The target is a bacterial 5-hydroxyisourate hydrolase.

Target sequence: MAAPPPTISTHVLDLGRGEPATGVPVAIFRLSPAGQPELLGEMTTDPDGRVVDLLGGAELIAGDYQLVFDMAAYADDQGAEPAFFENLALGFRIDDVGRGYHVPLLLSPFGVSSYRGS

Starting nanobody, numbered sequentially along the chain: EVQLQESGGGLVQAGGSLRLSCAASGRKRRIYLMGWFRQAPGKEREFVAEIALYDGKTYYADSVKGRFTISRDNAKNTVYLQMNSLKPEDTAVYYCAALAFSPDGSYYWGQGTQVTVSS

All structures and binding effects described here were inferred by computation, not observed in an experiment.

The first variant, Y59L, was predicted to impair binding severely. In the starting design, the binder's Y59 in CDR2 lay against the target's L31 and P37 and formed a hydrogen bond with its Q66. With leucine, no reliable bound arrangement emerged. Leucine is hydrophobic but lacks tyrosine's reach, flat ring and hydroxyl, any of which may have mattered. The starting design remained the current lead.

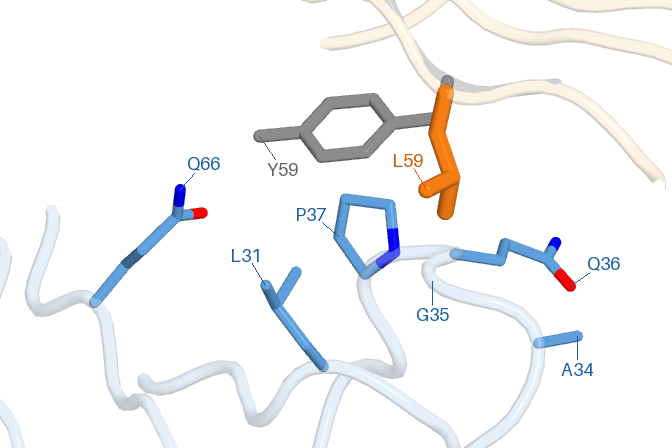
Y59L laid onto the earlier design's pose near the target's L31, P37 and Q66, with the old side chain in gray, the new one in orange and target residues in blue. Throughout, dashed lines are the polar contacts of just the one model drawn; a bond that most other predictions lack is treated as absent in the text.

With Y54F/S102G, predicted affinity fell far below that of the current lead. The binder's Y54, also in CDR2, had hydrogen-bonded to the target's Q66 and rested on V68 and A89, while S102 in CDR3 only grazed the target's E42. The pair removed a hydroxyl from each site and probably loosened CDR3. The variant could not be placed with confidence, and the loss could not be assigned to either replacement alone.

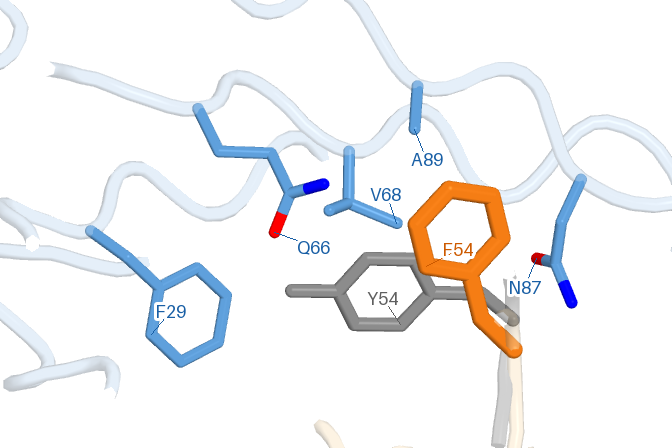
Y54F with the target's F29, Q66, V68, N87 and A89.

Modelled engagement of the target intensified with F101K. In CDR3, F101 had leaned on the target's E42 and hydrogen-bonded to it through the backbone, whereas lysine hardly reached that residue. Elsewhere, the binder's framework gained contacts, F37 with the target's Q36 and F47 with G35. Lysine may suit the acidic surroundings better than phenylalanine, though it formed no salt bridge in this model, and a small shift in the binder's seating could also explain the gain. This variant became the current lead.

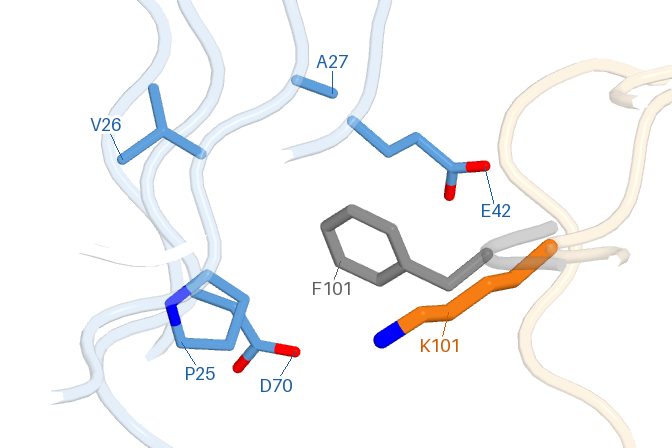
F101K with target residues including A27, E42 and D70.

The computed effect of G105R left engagement comparable to that of the current lead. The CDR3 glycine had only brushed the target's L39, while arginine lay along L39 and E42 and made a salt bridge with E42. An exposed ion pair may earn little once the cost of shedding water and ordering a long side chain is paid. The replacement was not kept.

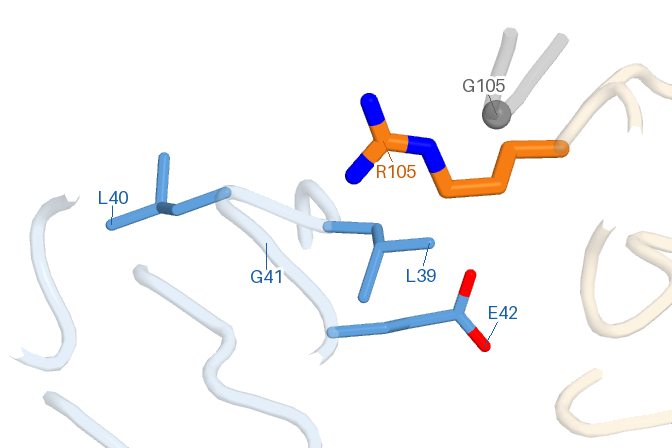
G105R beside the target's stretch from L39 to E42.

The interaction predicted for L99K lost much of the current lead's strength. The binder's L99, in CDR3, had nestled against the target's F29 and L39, and the lysine variant yielded no trustworthy pose. The likely problem was putting a charge on a hydrophobic patch, where nothing would compensate it for leaving water. Leucine stayed.

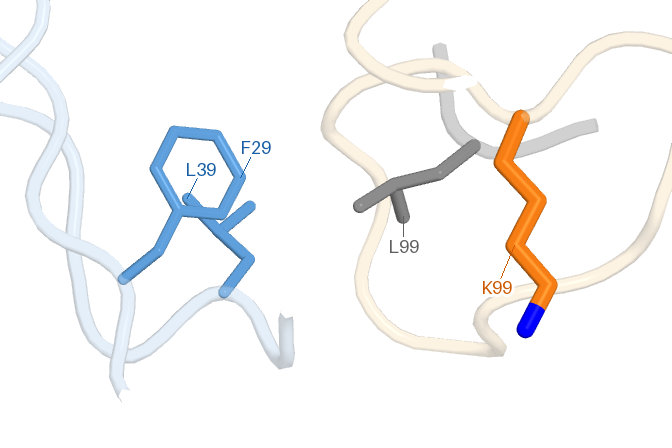
L99K with the target's F29 and L39.

P103S merited a look because it was predicted to improve binding. The CDR3 proline had made no lasting contact, and serine only skimmed the target's E42, but other binder residues gained partners. K101 formed a salt bridge with the target's D70, S102 made a backbone hydrogen bond to E42, and Y54 reached F29. Removing proline's backbone constraint plausibly let the loop settle into a better fit. The variant, carrying F101K/P103S, became the current lead.

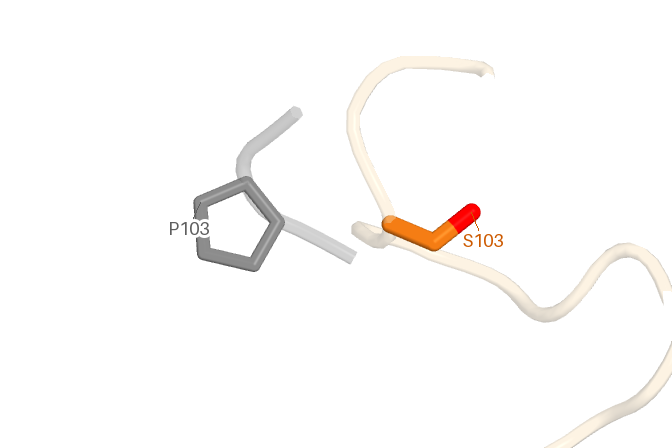
P103S, with the old binder laid onto the new pose and no target residue close enough to be drawn.

For Y59M, computed affinity was greatly diminished against the current lead. The binder's Y59 still covered the target's L31 and P37 in that lead, although its hydrogen bond to Q66 was no longer evident. Methionine gave no dependable complex. Since a long, flexible hydrophobic chain did no better than leucine, the site appeared to need the shape of a ring, and tyrosine was retained.

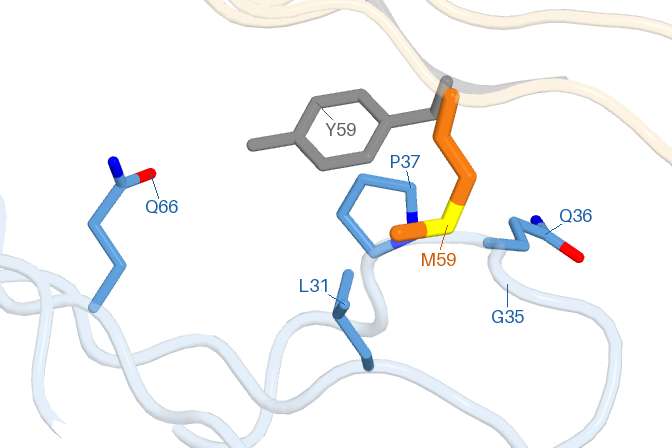
Y59M laid onto the earlier design's pose, near the target's L31, P37 and Q66.

Predicted engagement by the A100L/D104G variant grew stronger. Position 100 in CDR3 made no consistent target contact as alanine or leucine, and position 104 stayed at the fringe of the target's E42. The binder's R30 even lost a hydrogen bond to the target's N87, so the contacts did not explain the gain. Removing a negative charge near E42 or reshaping the loop might have helped, but neither replacement was tested alone. Both joined F101K/P103S in the current lead.

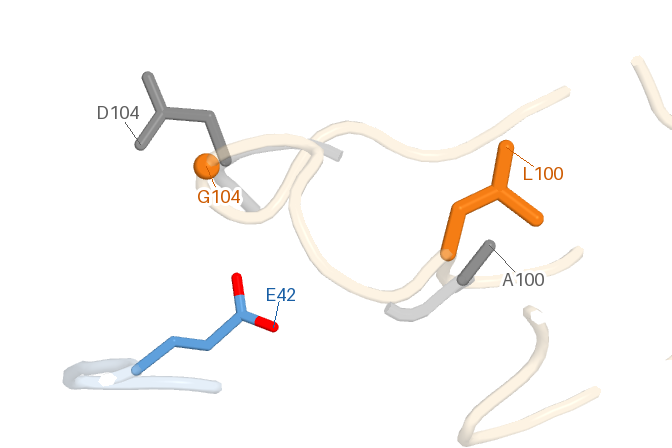
A100L/D104G with the target's E42.

The modelled effect of Y32F/D55R was a steep drop in engagement. In CDR1, the binder's Y32 had spread across the target's A27, F29, L39 and E42, with a hydrogen bond to E42. In CDR2, D55 had hydrogen-bonded to the target's Q66. The variant, which had no credible pose, lacked the tyrosine hydroxyl and put a long positive side chain in place of a short negative one. Either change could have been responsible, and neither was kept.

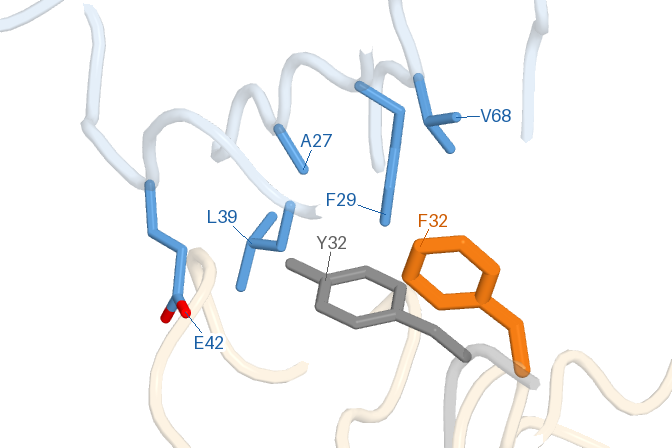
Y32F with the target's A27, F29, L39, E42 and V68.

The interaction made by Y32R was computed to be far weaker than that of the current lead. Arginine might in principle have paired with the target's E42, but no convincing complex was found. The binder's tyrosine had served both that polar residue and the nonpolar A27, F29 and L39, and a flexible, charged chain probably could not do both jobs. The current lead stood.

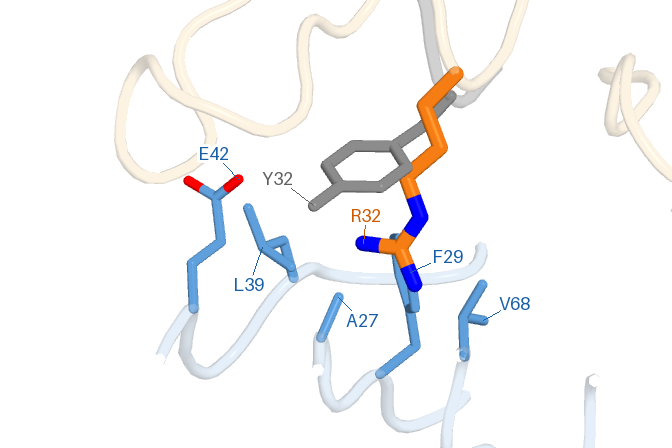
Y32R laid onto the earlier design's pose, near the target's A27, F29, L39 and E42.

L33D/Y54E was of interest because it sharply impaired predicted binding. The binder's L33 in CDR1 had sat on the target's F29 and P37. Y54 had covered F29, Q66, V68, N87 and A89, while hydrogen-bonding to Q66. With acids at both positions, the binder found no reliable placement. Burying carboxylates against this largely nonpolar surface was probably costly, though the share of each replacement was unknown. Both were dropped.

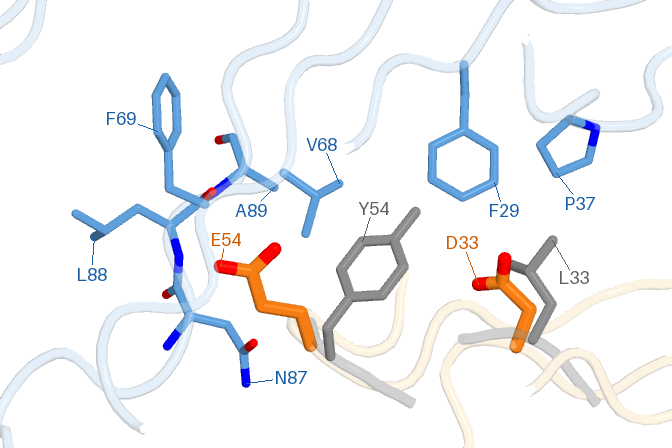
L33D/Y54E laid onto the earlier design's pose, with target residues including F29, P37, V68 and A89.

With Y59G/L99F, expected affinity was much lower than in the current lead, and the pose was unresolved. Glycine removed the binder's side chain over the target's L31 and P37, while phenylalanine added bulk where leucine had met F29 and L39. Given the earlier results at position 59, losing that ring may have been enough, so the variant said little about phenylalanine at 99. It was set aside.

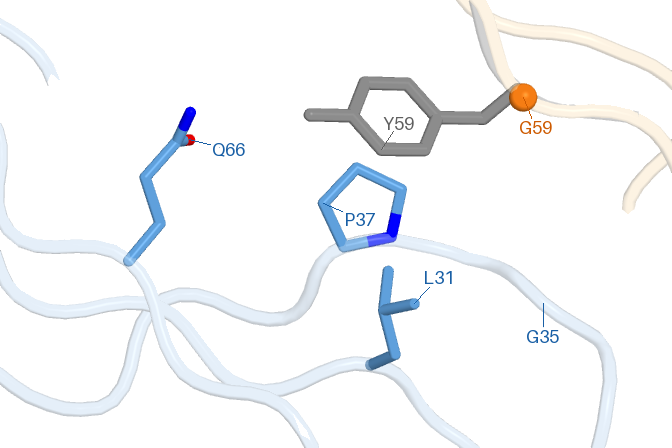
Y59G laid onto the earlier design's pose, near the target's L31, G35, P37 and Q66.

Modelled engagement waned drastically with Y59I/L99R, again without a dependable pose. Isoleucine offered the target's L31 and P37 a branched aliphatic group in place of a ring, and arginine brought charge to the target's F29 and L39. Each resembled a replacement that had been damaging alone, but their effects could not be separated here. The current lead was unchanged.

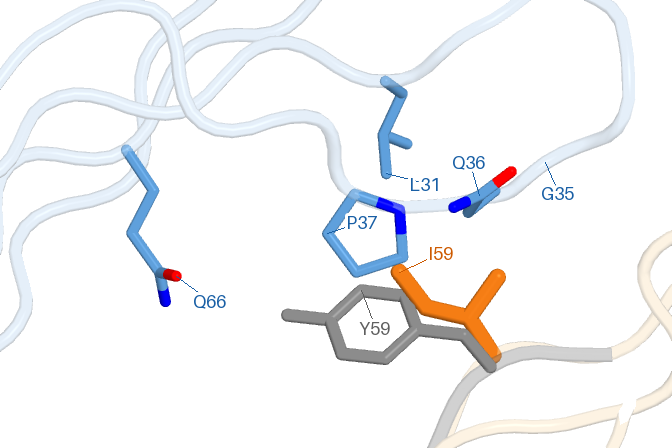
Y59I laid onto the earlier design's pose, near the target's L31, P37 and Q66.

S103R left computed engagement about level with the current lead. Like serine, arginine at this CDR3 position had only glancing contact with the target's E42. That tolerance fitted the idea that the earlier gain came from removing proline more than from anything particular to serine. Serine was kept.

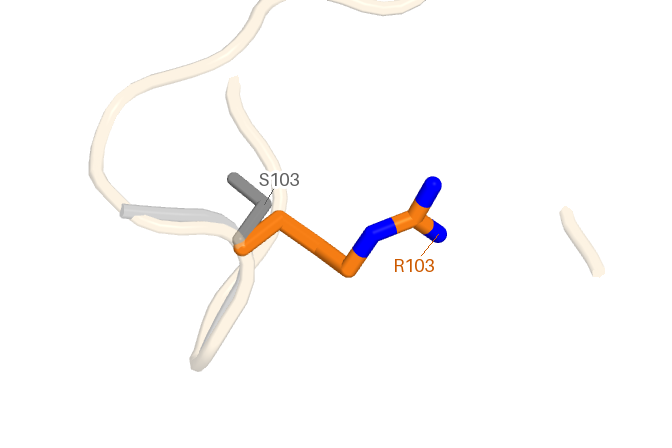
S103R, with no target residue close enough to be drawn.

The interaction predicted for L33F/Y54F kept roughly the strength of the current lead. The binder's F33 rested on the target's F29 and P37, as leucine had. F54 retained Q66, V68, N87 and A89 but lost the contact with F29 and the hydrogen bond to Q66. The Y54 hydroxyl therefore seemed dispensable in this setting, although F33 could have offset its loss. The pair was not carried forward.

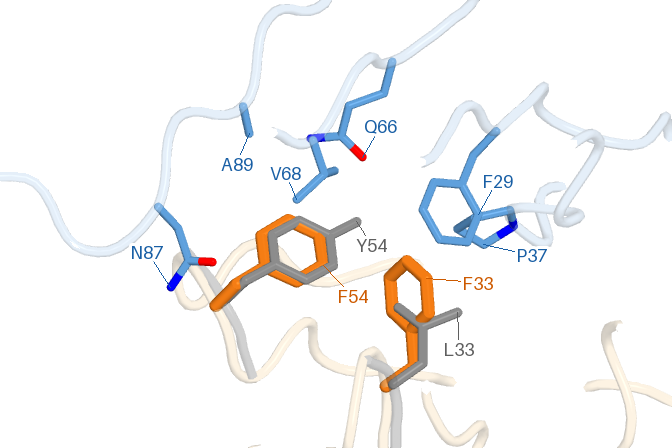
L33F/Y54F with the target's F29, P37, Q66, V68, N87 and A89.

Y59H deserved a look because it was predicted to impair binding, though less severely than the other changes at this position. Histidine kept contact with the target's P37 and picked up Q36, but lost L31. Its smaller, more polar ring apparently preserved a bound pose without covering the patch as tyrosine had. It was not adopted.

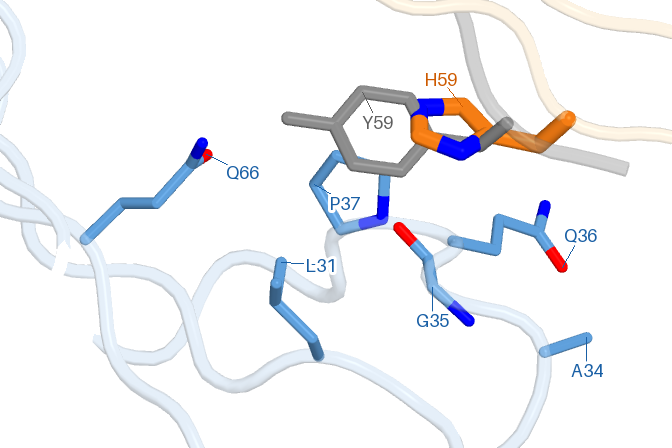
Y59H with target residues including L31, Q36, P37 and Q66.

The best design overall carried A100L/F101K/P103S/D104G, all in CDR3. Its predicted binding was far better than that of the starting design, and its interface was modelled with confidence.

Final sequence: EVQLQESGGGLVQAGGSLRLSCAASGRKRRIYLMGWFRQAPGKEREFVAEIALYDGKTYYADSVKGRFTISRDNAKNTVYLQMNSLKPEDTAVYYCAALLKSSGGSYYWGQGTQVTVSS

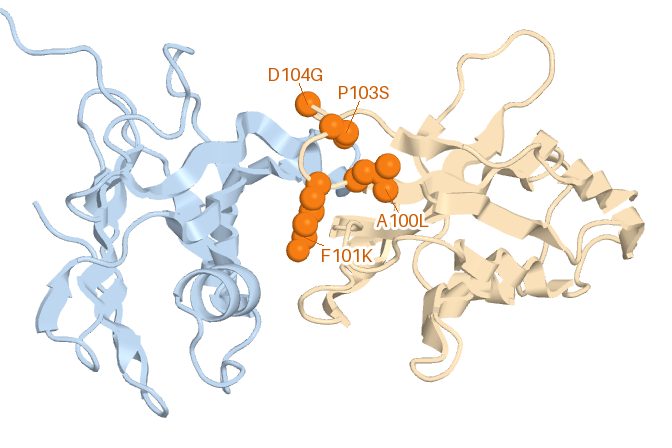
The final complex, with the target in pale blue, the binder in pale orange and side chains that differ from the start as orange spheres.

Against this target, the predictions favored aromatic and hydrophobic side chains over the strands bearing F29, L31, P37, L39 and V68. On the binder, that meant tyrosine at 32 and 59, leucine at 99, a hydrophobic residue at 33 and an aromatic ring at 54. Framework F37 and F47 rested against the target's G35–Q36 segment. Polar contacts completed the modelled interface: the binder's Y32 and S102 backbone with the target's E42, Y54 and D55 with Q66, Y107 with Q36, and K101 with D70.

The predicted gains came from lysine at 101, removal of proline at 103 and the A100L/D104G pair, while arginine at 103 or 105 added nothing clear. The predictions argued against smaller or nonaromatic residues at 59, positive charge at 32 or 99, and acids placed together at 33 and 54.